Researcher: The target is a DUF2630 family protein from Actinomycetes: MAEKDIDAPDWVDQDLLTKDEAAERLDEEIVLVRERLARLEAGSAGPDPESAIAMVRRRLVAMEELRTSLREELETAAP

The starting nanobody, numbered sequentially along its chain, is: EVQLQASGGGLVQAGGSLRLSCAASGRLSLDLAVAWFRQAPGKEREFVTAIAISNGRTSYTDSVKGRFTISRDNAKNTVYLEMNSLKPEDTAVYYCATKPRFLFPYADNEDLAQYWGQGTQVTVSS

The predicted pose of the binder on its target:
Amino acid sequence: MAEKDIDAPDWVDQDLLTKDEAAERLDEEIVLVRERLARLEAGSAGPDPESAIAMVRRRLVAMEELRTSLREELETAAP
Amino acid sequence: EVQLQASGGGLVQAGGSLRLSCAASGRLSLDLAVAWFRQAPGKEREFVTAIAISNGRTSYTDSVKGRFTISRDNAKNTVYLEMNSLKPEDTAVYYCATKPRFLFPYADNEDLAQYWGQGTQVTVSS
Repeated sequence: MAEKDIDAPDWVDQDLLTKDEAAERLDEEIVLVRERLARLEAGSAGPDPESAIAMVRRRLVAMEELRTSLREELETAAP
Repeated sequence: EVQLQASGGGLVQAGGSLRLSCAASGRLSLDLAVAWFRQAPGKEREFVTAIAISNGRTSYTDSVKGRFTISRDNAKNTVYLEMNSLKPEDTAVYYCATKPRFLFPYADNEDLAQYWGQGTQVTVSS
């Protein structure tokens, strides 16, 4: 059987790296999304700012929920 | 910031084929994935397929497996969706969107997508 993590690039190593990388990258992306939301709420130009705000808020919620899930997984797997 | 343009939609008879293109205005970073979603009138937008730009890994919703093929041409900053054996239930506006590659395992969650293109209409008549 193939070993975990190292010799199965699409299987375990990518999943673990993706989860660790995802948690760190989500912190970075959440900052950017919050900045975008602040610009939209400050009255950025556009014919339908309420729709754009709603979309960005849904993205932020989804990212924060994923971050919470990944942190729980990382905490239960930590040594 | 990447701007996307989806094109290639049209009217086709059931059993026919169409190829959609999603062209990016700038370079598609290897750190991205591109996903296609579709929305039929009166229905929620749903995931169709996605591809990771760096390695070409793909994901498909069950209803299109075997009929649709996603591919990318990194030199042209373009992702293609080849649709074969089209059915009337494939009628929808098709959208392409990007998300960071690390979110590829969550490709079906449209709320995680970052940049969206304008949609292109696909109409399949019986």

Modeller: All structures and binding changes here are computational predictions, not experimental observations.

Researcher: What does Asn109→Tyr + Ala113→Leu do in the binder's CDR3 loop?

Modeller: It is expected to reduce affinity, so the starting sequence remains the working design. Binder Asn109 only grazes target Ala62, while Ala113 makes a backbone hydrogen bond to target Arg59. With both enlarged, the binder has no reliable placement. The bulk may crowd that helical surface, but neither mutation can be singled out.

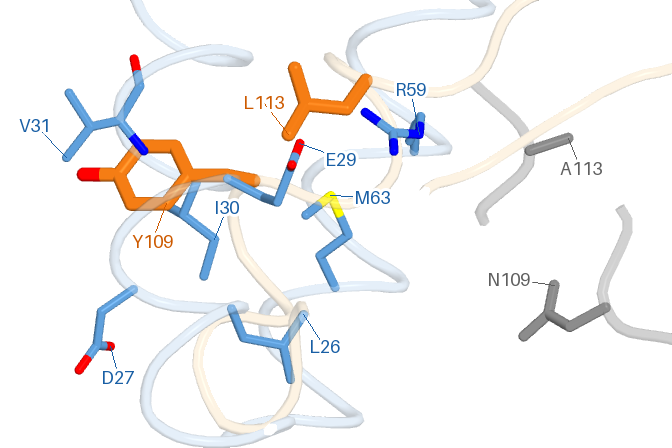
Asn109→Tyr + Ala113→Leu overlaid on the earlier pose near target Glu29, Arg59 and Met63, with old side chains gray, new ones orange and target residues blue. These views use one predicted model apiece and draw its polar contacts as dashes; the text counts only contacts that most of the models share.

Researcher: How about Phe102→Lys + Leu103→Trp + Gln114→Tyr, in the same loop?

Modeller: Predicted affinity decreases, and the mutations are dropped. Binder Phe102 lies against target Arg25, Leu26 and Glu29, Leu103 brushes target Leu66, and Gln114 rests on target Arg59. The variant's contacts are uncertain. Lysine replaces a broad ring with a positive charge near an arginine, a plausible cost, though the other mutations could contribute.

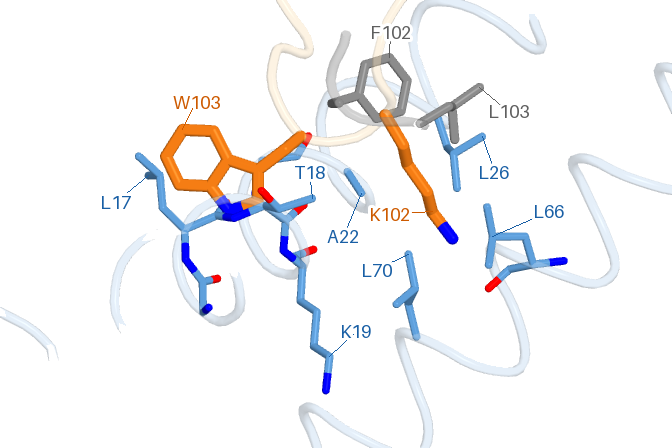
Phe102→Lys + Leu103→Trp overlaid on the earlier pose, with target Leu17, Ala22, Leu26 and Leu66.

Researcher: And Ala52→Lys + Ser54→Arg + Arg57→Tyr, in CDR2?

Modeller: That is a predicted gain, and it becomes the working design. None of the old residues holds a steady contact. Now binder Lys52 forms salt bridges with target Asp13 and Asp15, Arg54 also pairs with Asp15, and Tyr57 rests against Asp13. The binder shifts, bringing its Arg101 into a salt bridge with target Asp15 and its Phe102 against target Leu17. Positive side chains appear to suit this acidic target loop, although the credit belongs to the set.

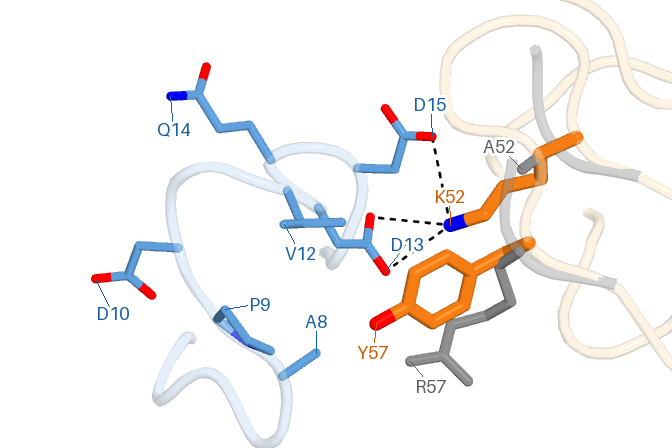
Arg57→Tyr + Ala52→Lys beside target Val12, Asp13 and Asp15.

Researcher: What follows from Asp31→Tyr + Arg101→Phe, in CDR1 and CDR3?

Modeller: A large predicted loss, so neither is kept. Binder Asp31 pairs with target Arg25, and binder Arg101 with target Asp15. Neutral rings cannot make those salt bridges, which may be why no dependable pose emerges.

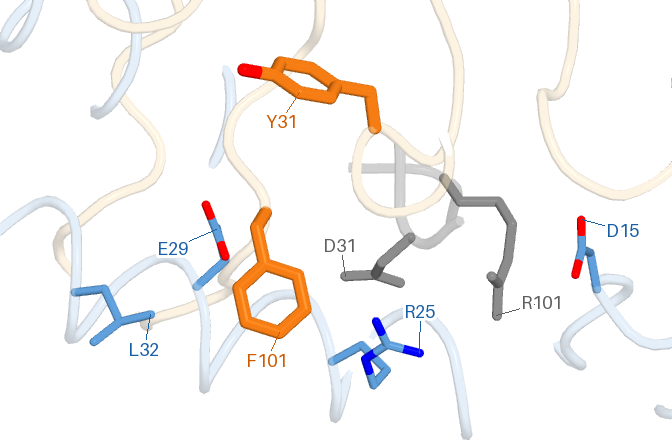
Arg101→Phe + Asp31→Tyr superimposed on the earlier pose, near target Asp15 and Arg25.

Researcher: What about Tyr57→Trp + Pro100→Val + Phe102→Tyr?

Modeller: This is expected to be a much weaker binder, and the working design stands. Binder Tyr57 sits against target Asp13, Pro100 skims target Glu29 and Arg59, and Phe102 covers target Leu17, Arg25 and Leu26. The variant cannot be placed reliably. Tryptophan may be too large, or removing proline may alter CDR3, but this step does not separate the causes.

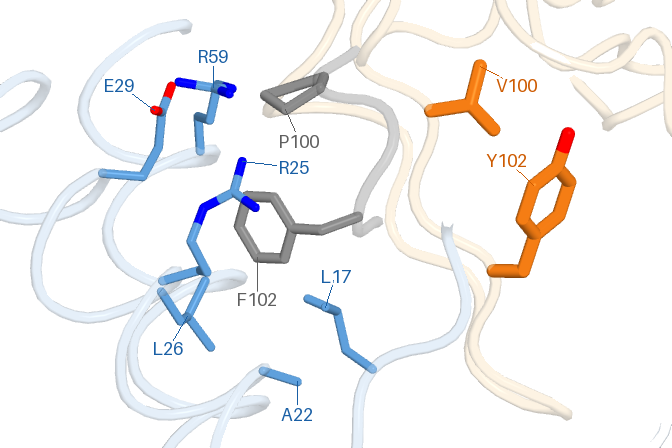
Phe102→Tyr + Pro100→Val overlaid on the earlier pose, with target Arg25, Leu26, Glu29 and Arg59.

Researcher: How does Arg54→His + Phe102→Tyr + Asp111→Trp compare?

Modeller: Predicted affinity is about unchanged, so the working design stays. Binder position 54 loses its salt bridge to target Asp15, and histidine only grazes Asp13. Tyr102 keeps target Arg25 and Leu26, exchanging Leu17 for Ala22 and Glu29. Trp111 leans on target Arg58 as aspartate does. Tyrosine therefore seems acceptable at 102, at least in this company, which points toward the other mutations in the previous step.

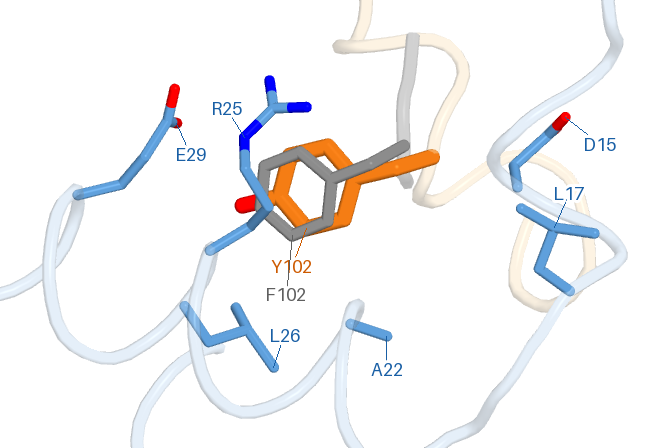
Phe102→Tyr among target Leu17, Ala22, Arg25, Leu26 and Glu29.

Researcher: And Tyr57→Arg + Phe102→Asp + Leu112→Trp?

Modeller: The modelled interface deteriorates sharply, and the set is discarded. It removes the binder rings lying against target Asp13 and Leu26. It also enlarges binder Leu112, which fits against target Ala62 and Met63 while its backbone hydrogen-bonds to Arg59. No trustworthy pose remains, but putting a charged aspartate against nonpolar leucines is a likely penalty.

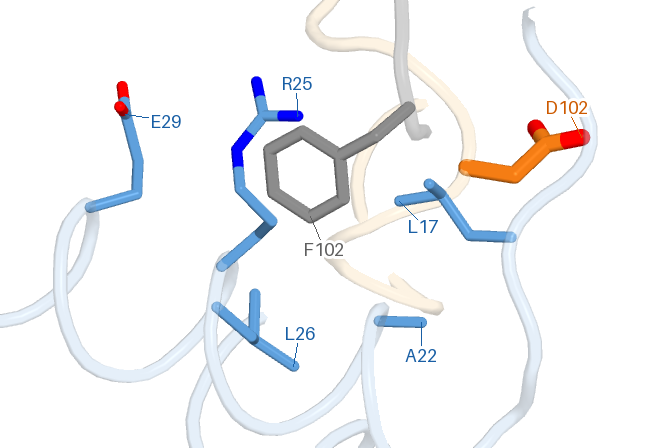
Phe102→Asp superimposed on the earlier pose, near target Leu17, Arg25 and Leu26.

Researcher: What happens with Arg54→Val + Tyr57→Phe in CDR2?

Modeller: Predicted affinity increases, and both mutations enter the working design. Binder Val54 only brushes target Asp15, giving up a salt bridge, while Phe57 reaches target Trp11 and Val12 as well as Asp13. Losing the hydroxyl may let the ring settle against the loop's nonpolar portion. Arg54 may be dispensable because binder Lys52 and Arg101 already pair with Asp15.

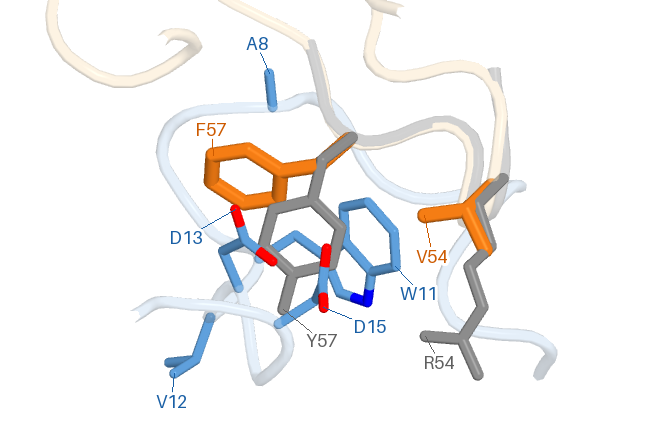
Tyr57→Phe + Arg54→Val near target Trp11, Val12, Asp13 and Asp15, with the old binder overlaid on the new pose.

Researcher: What does Phe57→Trp + Phe102→Leu give?

Modeller: It is expected to reduce affinity greatly, so both phenylalanines stay. Binder Phe57 lies along target Trp11 to Asp13, and Phe102 spans target Leu17, Arg25 and Leu26. The variant's placement is unresolved. Tryptophan could overfill one site, while leucine, though hydrophobic, offers less surface at the other.

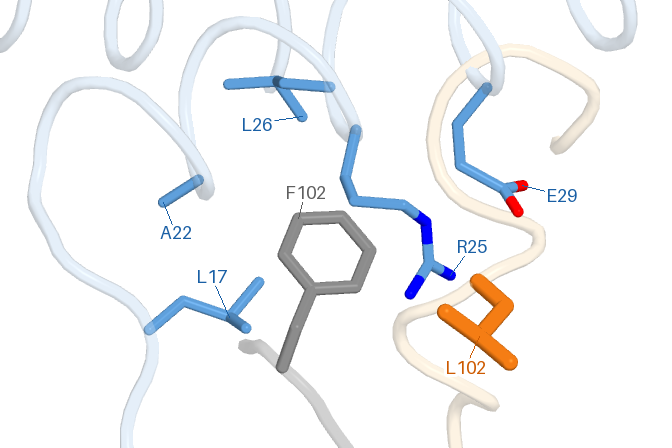
Phe102→Leu overlaid on the earlier pose, beside target Leu17, Arg25 and Leu26.

Researcher: And Arg101→Tyr + Asp111→Gln + Ala113→Tyr, all in CDR3?

Modeller: Predicted affinity decreases steeply, and nothing carries forward. The mutations remove the charges behind two salt bridges, binder Arg101 to target Asp15 and binder Asp111 to target Arg58. They also add a ring where Ala113's backbone bonds to target Arg59. Lost charge pairing and crowding are both plausible, with no credible pose to distinguish them.

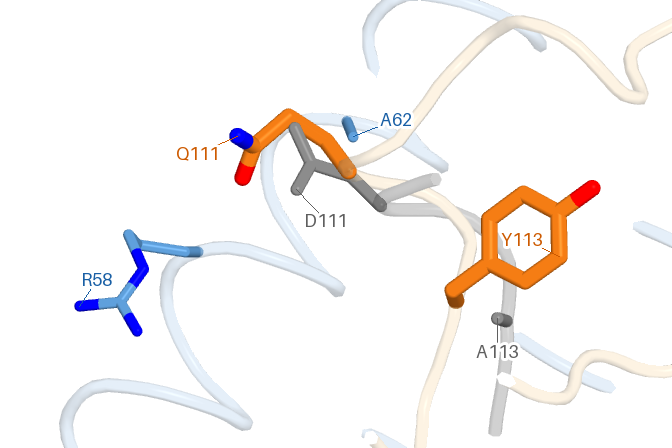
Asp111→Gln + Ala113→Tyr with target Arg58 and Ala62.

Researcher: How does Lys99→Ala + Pro100→Leu + Asp108→Lys fare in that loop?

Modeller: It is expected to enhance affinity and becomes the working design. Binder Pro100 scarcely reaches target Arg59, whereas Leu100 rests against target Glu29, perhaps using the nonpolar stretch of glutamate's side chain. Binder positions 99 and 108 have no steady contact before or after. Leucine offers the visible explanation, but the others could act through loop shape or charge.

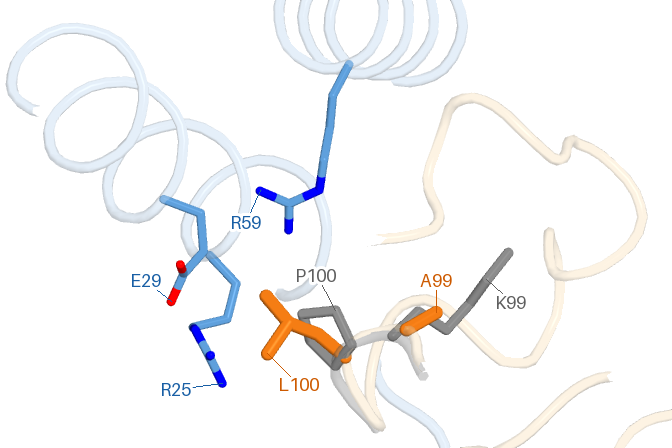
Pro100→Leu + Lys99→Ala with target Arg25, Glu29 and Arg59.

Researcher: What about Arg101→Pro + Pro105→Ser?

Modeller: That brings a large predicted loss and is set aside. Binder Arg101 pairs with target Asp15, and Pro105 lightly touches target Leu16. The variant has no convincing pose. Besides removing a charge, the step adds a backbone restraint at one position and releases one at another, which could reshape CDR3.

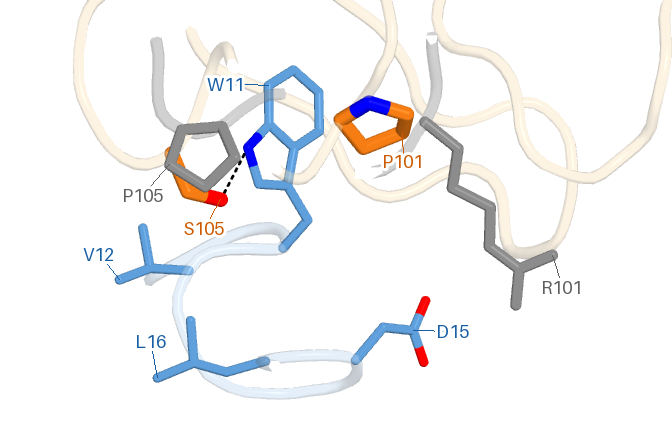
Pro105→Ser + Arg101→Pro near target Trp11, Val12, Asp15 and Leu16.

Researcher: And Asp111→Leu + Leu112→Tyr?

Modeller: This is expected to be a far weaker binder, so the working design holds. Binder Asp111 lies against target Arg58, and Leu112 against target Ala62 and Met63; the new contacts are uncertain. Since position 111 accepts tryptophan in an earlier combination, a poor fit of tyrosine at 112 seems the likelier cause, though it is not isolated.

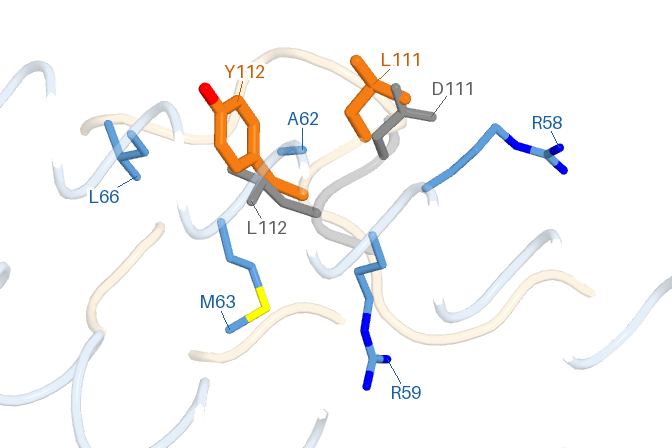
Asp111→Leu + Leu112→Tyr beside target Arg58, Arg59, Ala62 and Met63.

Researcher: What is the effect of Lys52→Gly + Ala113→Pro?

Modeller: The modelled interface deteriorates greatly, and neither is retained. Binder Lys52 pairs with target Asp13 and Asp15 and hydrogen-bonds to the Asp15 backbone; glycine holds no steady contact. Binder position 113, by now only grazing target Arg59, does the same as proline. The pose shifts: binder Asn55 and Phe57 lose target Asp13, and binder Tyr106 leaves target Leu66 for hydrogen bonds to the backbones of Leu17 and Lys19. Binder Asp31 also approaches the like-charged target Glu29. This suggests that Lys52 helps orient the whole binder.

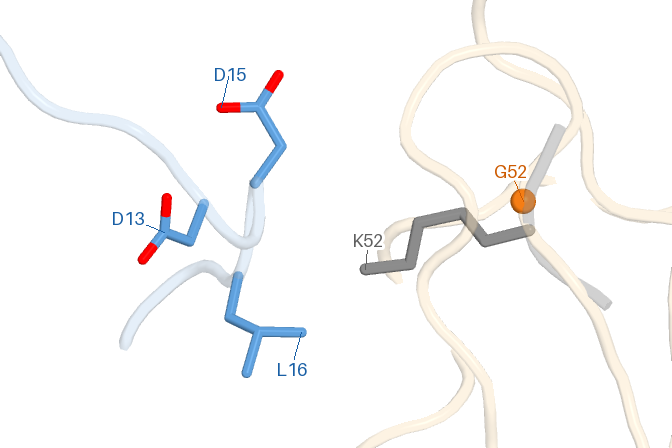
Lys52→Gly beside target Asp13, Asp15 and Leu16.

Researcher: How about Leu100→Ser + Phe102→Asp + Asp111→Ile?

Modeller: Predicted affinity decreases sharply, leaving the working design unchanged. Binder Leu100 meets target Glu29, Asp111 meets target Arg58, and Phe102 now covers target Leu17, Ala22, Arg25, Leu26 and Glu29. No reliable pose results. Small polar residues at 100 and 102 probably sacrifice packing, and the new aspartate could repel Glu29.

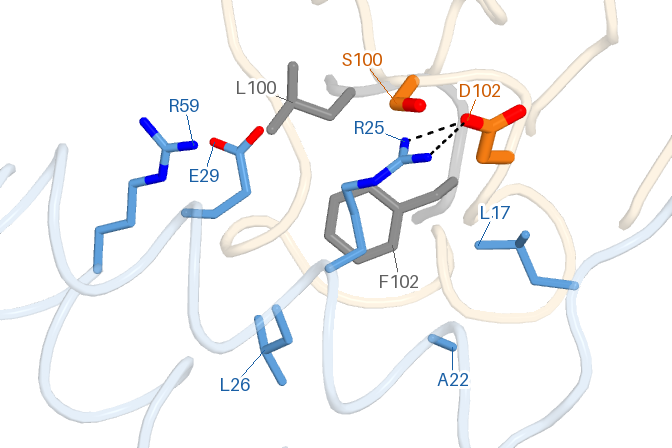
Phe102→Asp + Leu100→Ser with target Leu17, Arg25, Leu26 and Glu29.

Researcher: What does Lys52→His + Leu112→Asn + Ala113→Val do?

Modeller: It gives a large predicted loss and is not adopted. Histidine is shorter than lysine and mostly neutral, so it is unlikely to preserve the salt bridges to target Asp13 and Asp15. Asparagine is a polar substitute for the leucine against target Ala62 and Met63, and valine adds bulk near target Arg59. These are inferences, since the variant's placement is uncertain.

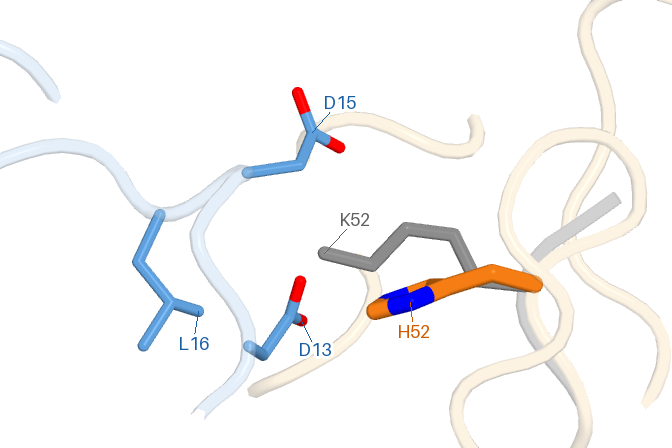
Lys52→His overlaid on the earlier pose, near target Asp13, Asp15 and Leu16.

Researcher: And Phe57→Trp + Phe102→Ile + Leu112→Asn?

Modeller: It is expected to reduce affinity severely, and the working design stays. The mutations enlarge the ring against target Asp13, remove the ring over target Leu26, and place an amide by target Ala62 and Met63. Each could disturb packing, and no dependable pose shows which does. Every Trp57 variant also changes binder position 102, so tryptophan's own effect remains unclear.

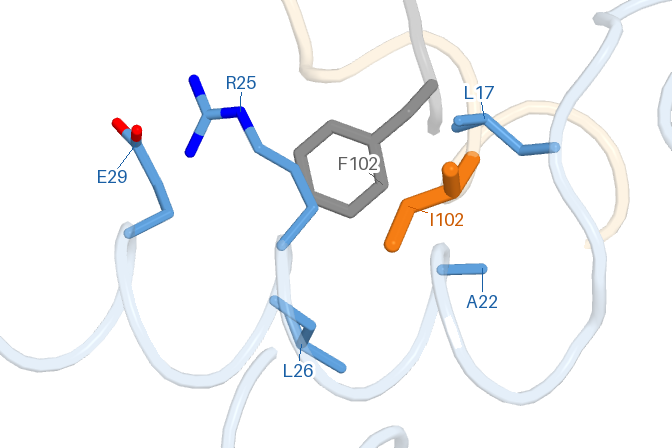
Phe102→Ile among target Leu17, Ala22, Arg25, Leu26 and Glu29.

Researcher: Which design comes out best overall?

Modeller: The one carrying Ala52→Lys + Ser54→Val + Arg57→Phe + Lys99→Ala + Pro100→Leu + Asp108→Lys. It has a confidently modelled interface and is expected to be a much stronger binder than the start: EVQLQASGGGLVQAGGSLRLSCAASGRLSLDLAVAWFRQAPGKEREFVTAIKIVNGFTSYTDSVKGRFTISRDNAKNTVYLEMNSLKPEDTAVYYCATALRFLFPYAKNEDLAQYWGQGTQVTVSS

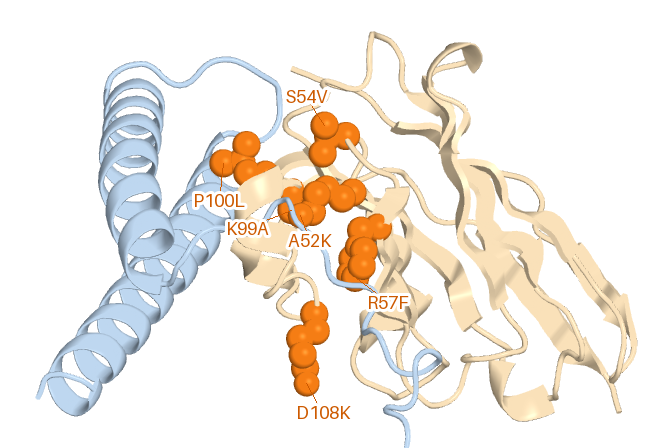
The whole final complex, with the target pale blue, the binder pale orange and side chains that differ from the start as orange spheres.

Researcher: What does this target want from a binder?

Modeller: At the target's Asp13 and Asp15 loop, the predictions favor positive charges from binder Lys52 and Arg101, a hydrogen bond from Asn55 and a phenyl ring at 57. Position 54 need not be charged. At the target's helical stretch from Ala22 to Glu29, they favor an aromatic ring at binder 102, flanked by Leu100 and Leu103, with Asp31 pairing with target Arg25.

Farther along, they favor binder Leu112 against target Ala62 and Met63, Tyr106 against target Leu66 and Leu70, and Asp111 and Gln114 against target Arg58 and Arg59, respectively.

Because the mutations come in groups, the cautions for individual positions are tentative. The predictions favor designs that avoid removing the charges at binder 52 and 101, putting charged or aliphatic residues at 102, using tryptophan at 57, replacing Leu112 with a polar or aromatic residue, or enlarging Ala113.